# Editing a nanobody against a Latilactobacillus head-tail connector protein

Target, the head-tail connector protein from Latilactobacillus: MADERIAEILETVKMNLRIDWKDDDGLIKHKIKRSFKYFETITGATLDFDDDSAELELLLERVRYDWNNALDDFEVNFKREIFALIMTKAVEAEPNGED

Starting nanobody (both chains numbered sequentially): EVQLVESGGGLVQPGGSLRLSCTASGMTSSLRAMGWYRQAPGNQRELAATIFSGGTELYADSVKGRFTISRDKNTVYLQMNSLKPEDTAVYYCHLITEDDNDDFTAYWGQGTQVTVSS

Structure prediction before any mutation:
């Protein structure tokens, strides 16, 4: 993930969480990167996290849950969306698994 | 090094039951999800069931109501009831871990054959 894109997502997260200070920017960026890795691992795919994509919406929600110390509740509340992402990205990635 | 040991596959008649188990050993990281994917000949590997570390269970629609996933520490179980010929596949244990650096890793078992046939 490019640093510029991480900075864009950081500003979106801060807006959603109503954070207007900078002292936690490093911590929030770490939580964003943690969720990138999570979704790429559970799907087995490289994800783009484009604006308005399902994976971006799920990443933003997971970061909110992480920020609120509620990560254990993320899967219970988003299991349908997680399943849909797994199935969709497996189809998109499959046609050529080799170089 | 992480090792996944699967057992419980075999040949069963339609309507029968099997219970799969998978034990993870050698883990130095935290368990985040454990479950099974399955692959029939000529098909893509698909998620059958998974259980997250917080206890949330996720099932494919094709197995919902017939399969039950459960976990005890580093061992995951899949109770498969009312088996159909369409359930015939290699079932692969799947493990997701997170280390102290928040890096996630997926591990796969070698697979166990389940055959549902008359």
């Amino acid at each position: 993930m490019a640093d510029e894109r991480i900075a864009e997502i950081l500003e979106t997260v801060k807006m959603n969480l109503r954070i207007d200070w900078k002292d936690d920017d490093g911590l929030i960026k770490h939580k964003i990167k943690r969720s990138f890795k999570y979704f790429e691992t559970i799907t087995g795919a490289t994800l783009d996290f484009d604006d308005d994509s399902a994976e971006l919406e799920l990443l933003l929600e997971r970061v909110r849950y992480d920020w609120n110390n509620a990560l254990d509740d993320f899967e219970v509340n988003f299991k349908r969306e997680i399943f849909a992402l797994i199935m969709t990205k497996a189809v998109e990635a499959e046609p050529n698994g080799e170089d | 090094e992480v090792q996944l040991v699967e057992s419980g596959g075999g040949l069963v008649q339609p309507g029968g039951s099997l219970r799969l188990s998978c034990t993870a050993s050698g883990m130095t990281s935290s368990l985040r999800a454990m479950g099974w994917y399955r692959q029939a000949p000529g098909n893509q590997r698909e998620l059958a069931a998974t259980i997250f570390s917080g206890g949330t269970e996720l099932y494919a629609d094709s197995v919902k109501g017939r399969f039950t996933i459960s976990r005890d520490k580093n061992t995951v179980y899949l109770q498969m009831n009312s088996l159909k010929p369409e359930d015939t596949a290699v079932y692969y244990c799947h493990l997701i871990t997170e280390d102290d650096n928040d890096d996630f890793t997926a591990y796969w078992g070698q697979g166990t054959q389940v055959t549902v046939s008359s």

All structures and outcomes here are model predictions, untested by experiment.

## CDR2 and CDR3 contacts

The first trial was F52Q/Y59R/D103E. In the binder's CDR2, F52 lay against target E75 and Y59 grazed target F83, while D103 in CDR3 brushed target K37. All told, the variant was predicted to bind far more weakly. It had no reliable pose, so the lost aromatic surface at 52 is only a suspect.

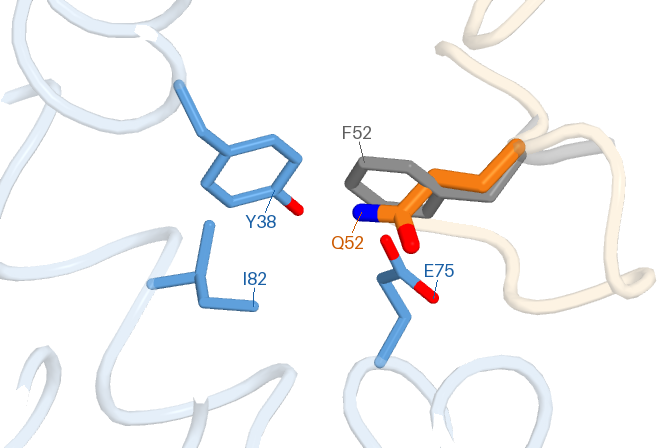
F52Q overlaid on the parent's pose near target Y38, E75 and I82, with the old side chain gray, the new one orange and target residues blue. The close-ups each come from a single predicted structure, whose polar contacts are dashed; the discussion ignores those that don't recur across predictions.

Next came L58A/I96F. L58 in CDR2 rested on target K79 and F83, and I96 in CDR3 on target T41 and I42. The pair was computed to be very unfavorable for binding, and no convincing complex emerged. Alanine may have left a gap, or phenylalanine may have crowded its neighbors.

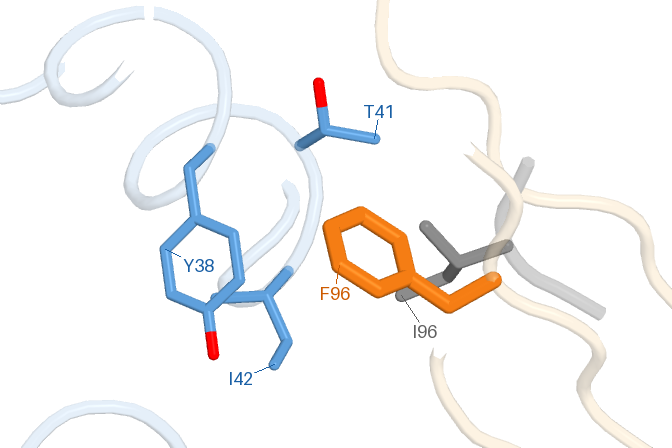
I96F beside target Y38, T41 and I42.

F52R/F104D replaced the ring on target E75 and a CDR3 ring contacting target R34, K37, Y38 and T41. Our model estimated that this sharply diminished binding, and it could not place the binder with confidence. Both new charges looked complementary to the target, but probably could not replace the nonpolar packing.

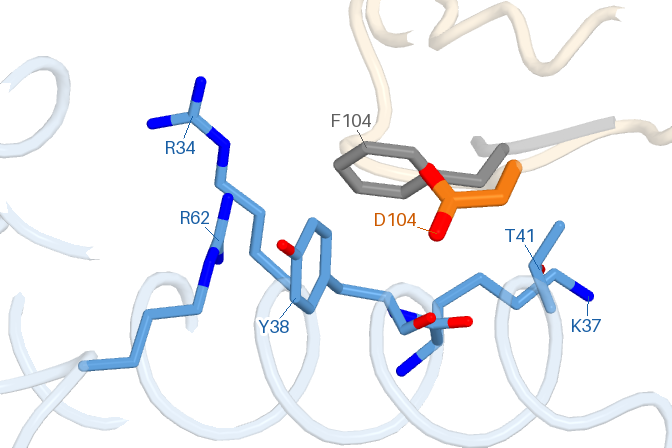
F104D overlaid on the parent's pose among target R34, K37, Y38, T41 and R62.

I96Q/D103F changed the isoleucine on target T41 and I42 and the aspartate near target K37. The variant was predicted to bind much more weakly, again without a dependable pose. A polar amide would plausibly suit I42 poorly, and the second edit removed an acid beside a lysine.

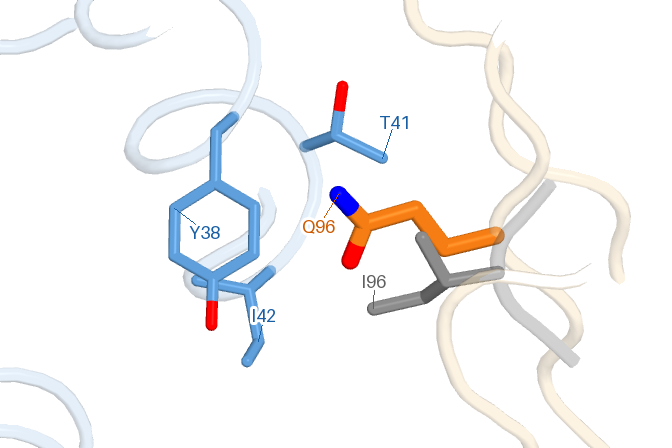
I96Q beside target Y38, T41 and I42.

E98T/F104Q/A106T stayed within CDR3, where E98 formed a salt bridge with target R34, F104 lay across the R34 to T41 stretch, and A106 skimmed T41. The set was strongly unfavorable for predicted binding. No pose was trustworthy, perhaps because R34 lost two partners at once.

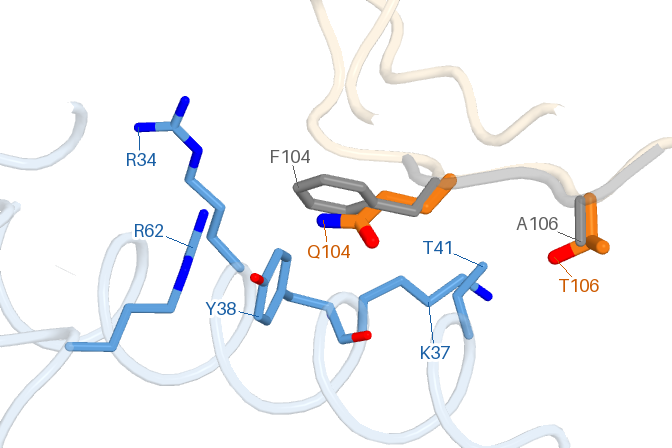
F104Q/A106T overlaid on the parent's pose near target R34, K37, Y38 and T41.

## CDR1 and the middle of CDR3

A33L/N101D altered a CDR1 and a CDR3 residue, neither in steady contact with the target. Our model estimated that the pair boosted binding, and it became the parent. L33 just reached target I42 and D101 grazed target H30 and K37, while binder T56 lost its hydrogen bond to the backbone of target V76. Extra nonpolar reach or an acid near a basic helix could have helped, though such light contacts explain little.

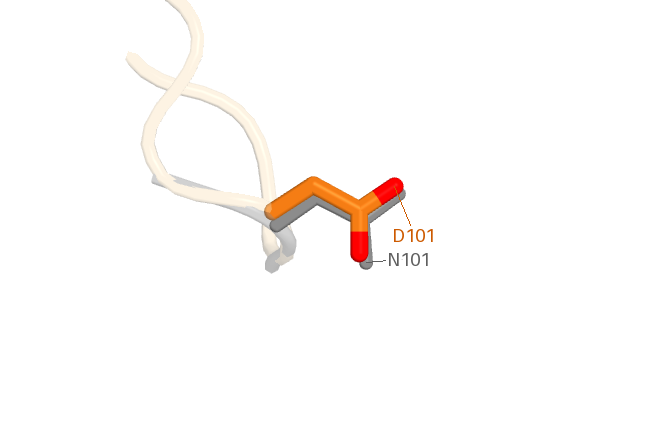
N101D, with no target residue close enough to draw.

The next trial was S30R/I96V/D102W. S30 in CDR1 had no stable contact, I96 sat on target T41 and I42, and D102 touched target H30 and R34, with a hydrogen bond to the first and a salt bridge to the second. All told, this variant was predicted to bind more strongly, and its edits were kept.

W102 gave up those polar bonds but spread over target H30, K31 and R34. V96 retained T41, and binder L33 settled against target I42. Long basic side chains have hydrocarbon stems that an indole can cover, which may have outweighed placing R30 near the like charge of R34. No edit was isolated.

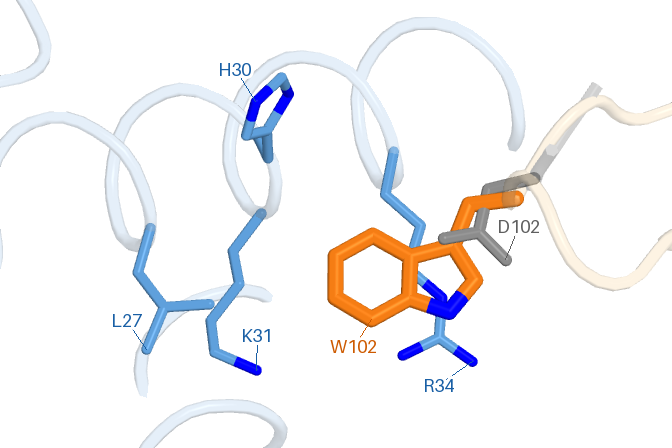
D102W among target L27, H30, K31 and R34.

## The CDR2 strand and the R34 to T41 helix

R32G/Y59F/F104L changed a CDR1 arginine close to target R34, the tyrosine grazing target F83, and the ring on the R34 to T41 stretch. The combination was computed to be highly unfavorable, with no credible pose. Any relief of charge repulsion was perhaps outweighed by a floppier loop or the smaller side chain at 104.

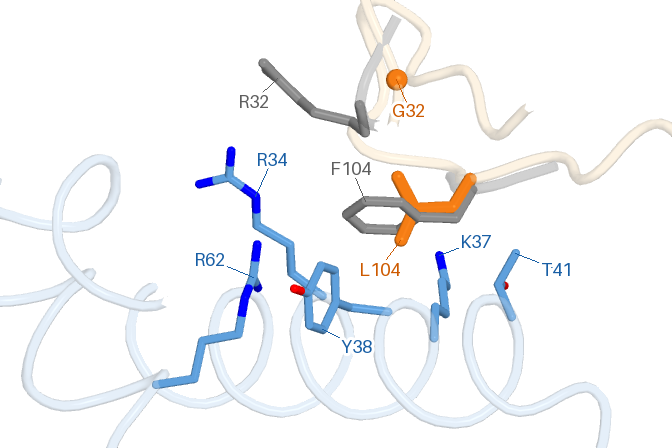
F104L/R32G overlaid on the parent's pose near target R34, K37, Y38 and T41.

F52S/L58P/E98D/F104Y edited the partners of target E75, of K79 and F83, of R34, and of the R34 to T41 stretch, respectively. Our model estimated that binding fell steeply, and the placement was uncertain. Proline could have distorted the CDR2 strand, but there were too many changes to assign blame.

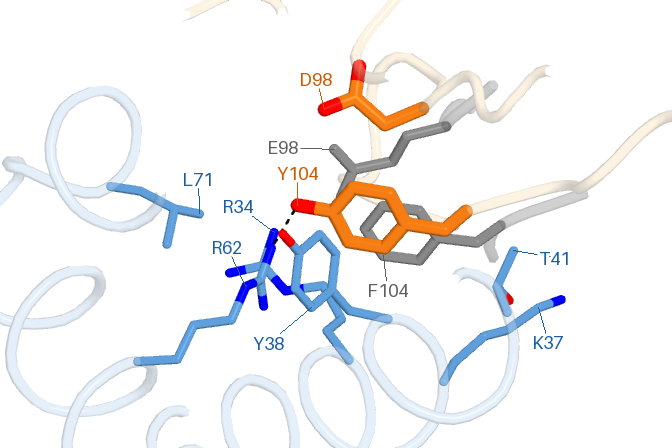
F104Y/E98D near target R34, K37, Y38, T41 and R62.

E98W/D103Q/T105L/A106T followed. In this parent, E98 and D103 formed salt bridges with target R34 and K37, while T105 and A106 brushed target T41. The variant was predicted to bind far more weakly and gave no reliable complex. Removing two acids facing a basic helix was a plausible cause.

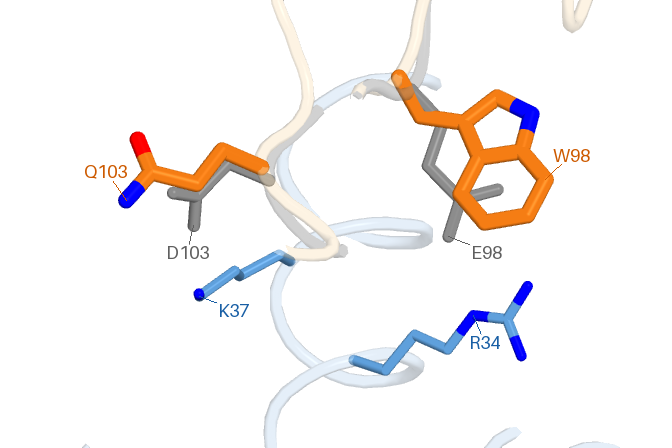
D103Q/E98W overlaid on the parent's pose beside target R34 and K37.

F52K/E57W replaced the ring on target E75 and a CDR2 glutamate skimming target K79. The pair was very unfavorable for modelled binding, leaving the pose unresolved. Like arginine earlier, lysine offered E75 an opposite charge, hinting that shape mattered more here than charge.

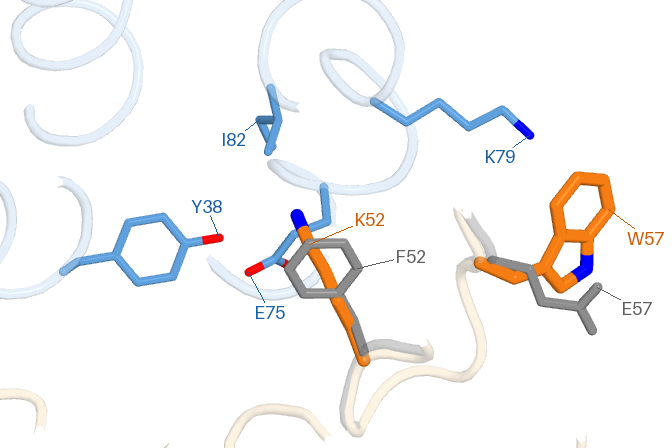
F52K/E57W overlaid on the parent's pose near target Y38, E75, K79 and I82.

In E57I/L58M/A106L, the old residues grazed target K79, rested on K79 and F83, and brushed T41, respectively. Our model estimated that the edits greatly diminished binding, with no convincing pose. Flexible methionine may have fitted less well than leucine, or the acid near K79 may have been missed.

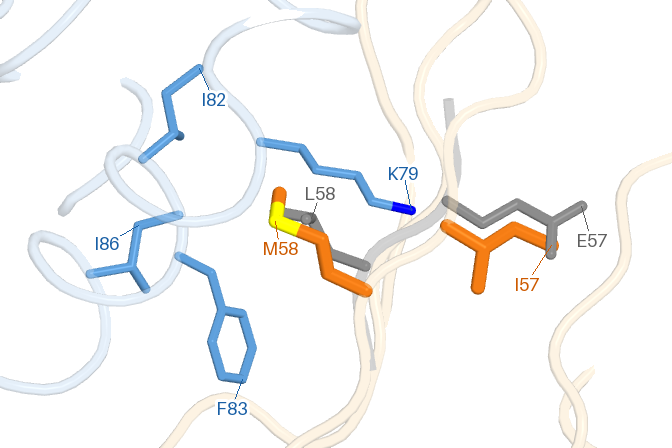
L58M/E57I near target K79, I82, F83 and I86.

R32V/T56V/Y59N/A106L involved the arginine near target R34, the CDR2 threonine on target E75, V76 and K79, and light contacts with target F83 and T41. All told, the variant was predicted to bind more strongly, and it became the parent.

V32 leaned on target Y38, V56 kept the threonine's partners, and N59 and L106 stayed peripheral. Binder E57 gained a backbone hydrogen bond to target K79, and W102 one to target K37. Trading a repelled charge for nonpolar packing probably helped, and T56 had already lost its hydrogen bond, so valine likely cost little. The gain also showed that A106L was tolerable, at least in this company.

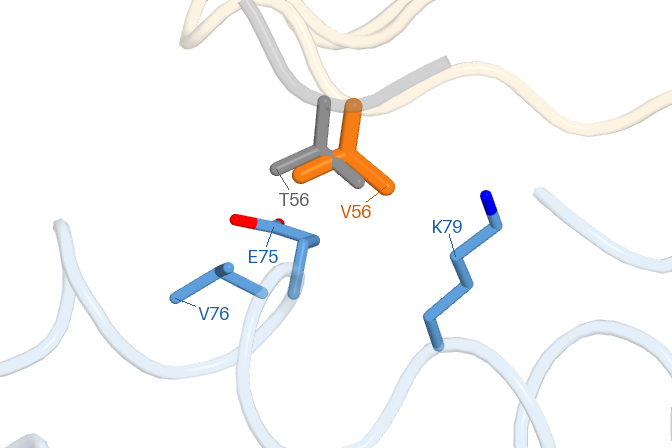
T56V against target E75, V76 and K79.

## CDR3 and its CDR1 neighbors

N59Y/W102D/F104L restored the starting residues at 59, near target F83, and at 102, where tryptophan covered target H30, K31 and R34. It also replaced the ring on the R34 to T41 stretch. The set was computed to be strongly unfavorable.

Y59 still only grazed F83. D102 recovered its polar bonds to H30 and R34 but lost K31 and the backbone bond to K37, and L104 no longer reached R34. This suggested that broad aromatic coverage was worth more than another salt bridge.

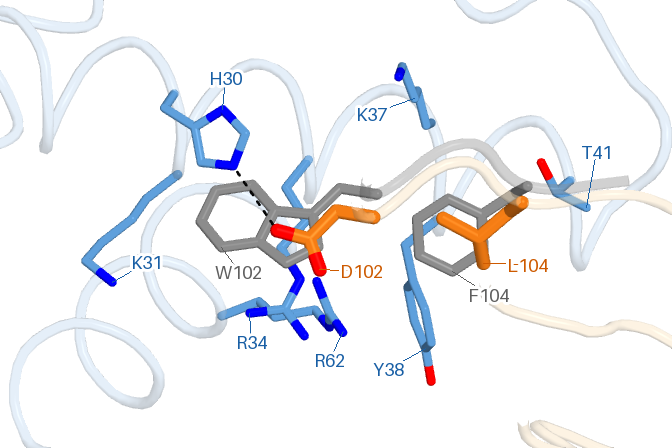
F104L/W102D near target H30, K31, R34, K37 and Y38.

D103A/T105S trimmed the aspartate paired with target K37 and the threonine brushing target T41. Our model estimated that this diminished binding. S105 kept its light contact, but A103 had no steady partner, and the backbone bond from W102 to K37 disappeared. The salt bridge may have helped position the loop.

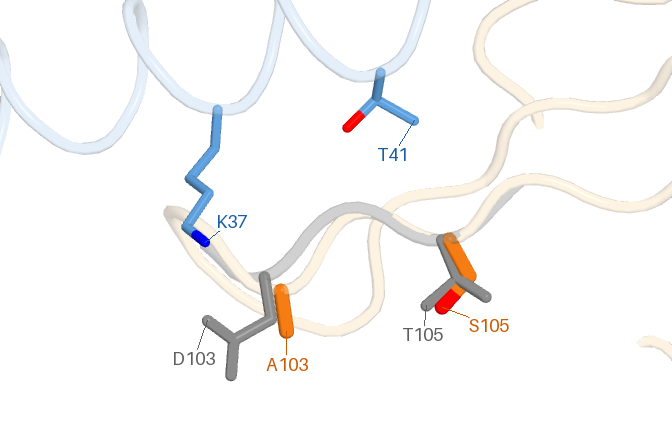
T105S/D103A beside target K37 and T41.

R30E/W102D/F104Q/L106H changed an arginine near target R34 and R62, both aromatics on the H30 to T41 helix, and the leucine skimming T41. The variant was predicted to bind much more weakly, without a dependable pose. Losing both rings probably swamped any benefit of the charge reversal.

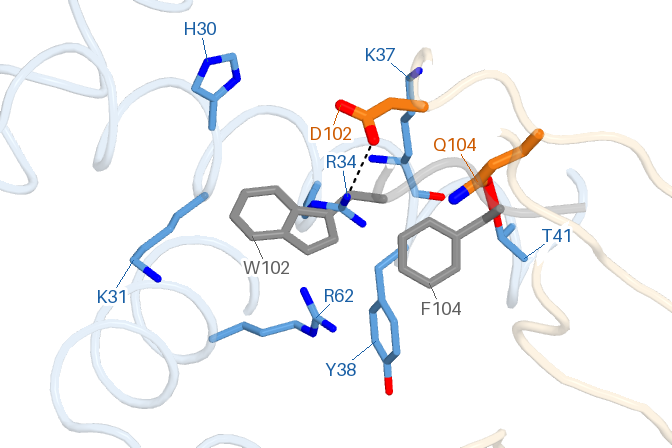
F104Q/W102D near target H30, K31, R34, K37 and Y38.

E98D/F104Y made conservative changes to the acid paired with target R34 and the ring beside it. The pair was highly unfavorable for predicted binding. D98 kept the salt bridge, and Y104 added hydrogen bonds to target R34 and R62. However, V32 lost target Y38, and W102 lost target K31 and its bond to K37. The hydroxyl or the shorter acid may have shifted the loops.

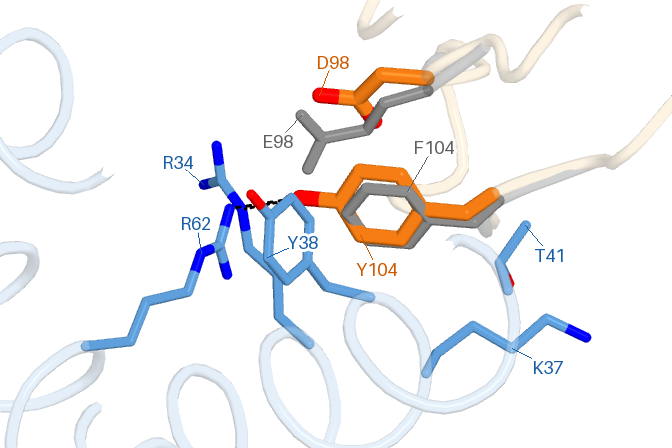
F104Y/E98D among target R34, K37, Y38, T41 and R62.

V32A/L33Q/D101N altered the CDR1 residues on target Y38 and I42 and the aspartate grazing target K37. Our model estimated that binding dropped sharply, and no pose was reliable. A smaller, more polar CDR1 would plausibly cover that nonpolar patch poorly.

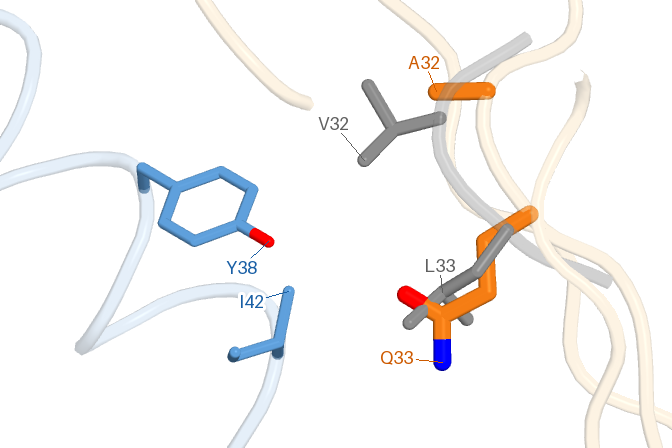
L33Q/V32A beside target Y38 and I42.

V32L/N59F/F104Y enlarged the residues on target Y38, near F83, and along the R34 to T41 stretch. All told, this variant was predicted to bind far more weakly. L32 and F59 kept their predecessors' contacts. Y104 made a hydrogen bond to target R62 and a backbone one to K37, but slipped off R34. The E98 salt bridge and the W102 contact with target K31 also went, so new hydrogen bonds again seemed to come at the expense of the surrounding fit.

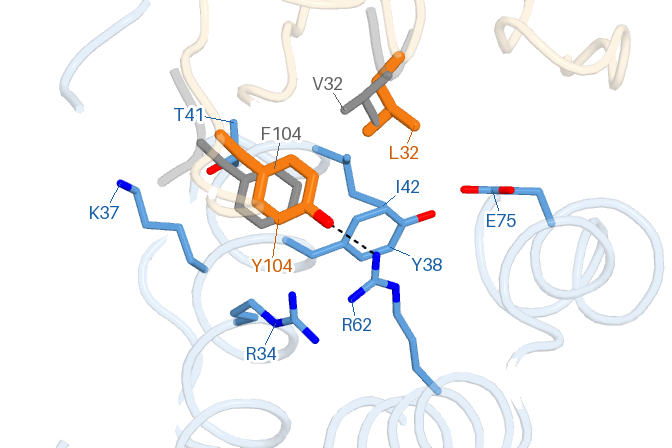
F104Y/V32L near target R34, K37, Y38, T41 and R62.

## What this target wants from a binder

The best design combined S30R/R32V/A33L/T56V/Y59N/I96V/N101D/D102W/A106L and was predicted to bind far better than the start, with a confidently modelled interface.

Final sequence: EVQLVESGGGLVQPGGSLRLSCTASGMTSRLVLMGWYRQAPGNQRELAATIFSGGVELNADSVKGRFTISRDKNTVYLQMNSLKPEDTAVYYCHLVTEDDDWDFTLYWGQGTQVTVSS

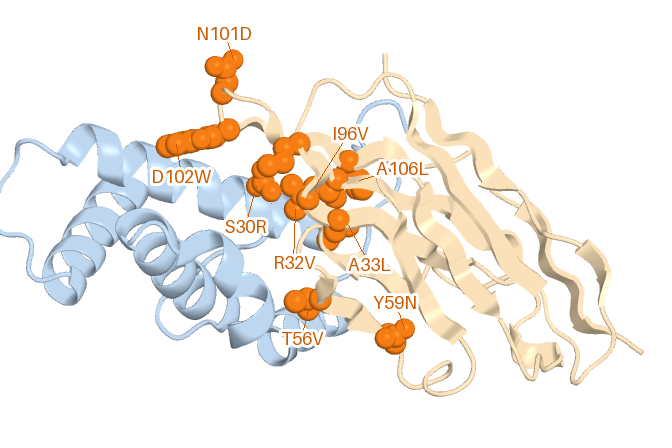
The final complex, with the target pale blue, the binder pale orange and side chains differing from the start as orange spheres.

The predictions favor aromatics at binder positions 102 and 104, covering the target helix from H30 to T41, with acids at 98 and 103 paired to target R34 and K37. They favor aliphatic residues at 32, 33 and 96 against target Y38, T41 and I42. In CDR2, they favor F52, V56 and L58 along target E75 to F83, with framework L47 also on F83. Binder framework residues Y37 and W108 add contacts with target V91.

The predictions argue against trading this packing for charges or extra hydrogen bonds. Every variant that changed F52, L58, E98 or F104 fared far worse, even with tyrosine at 104. Edits always came in groups, however, so these single-position preferences remain inferences, and R30, still near target R34 and R62, may simply have been a passenger.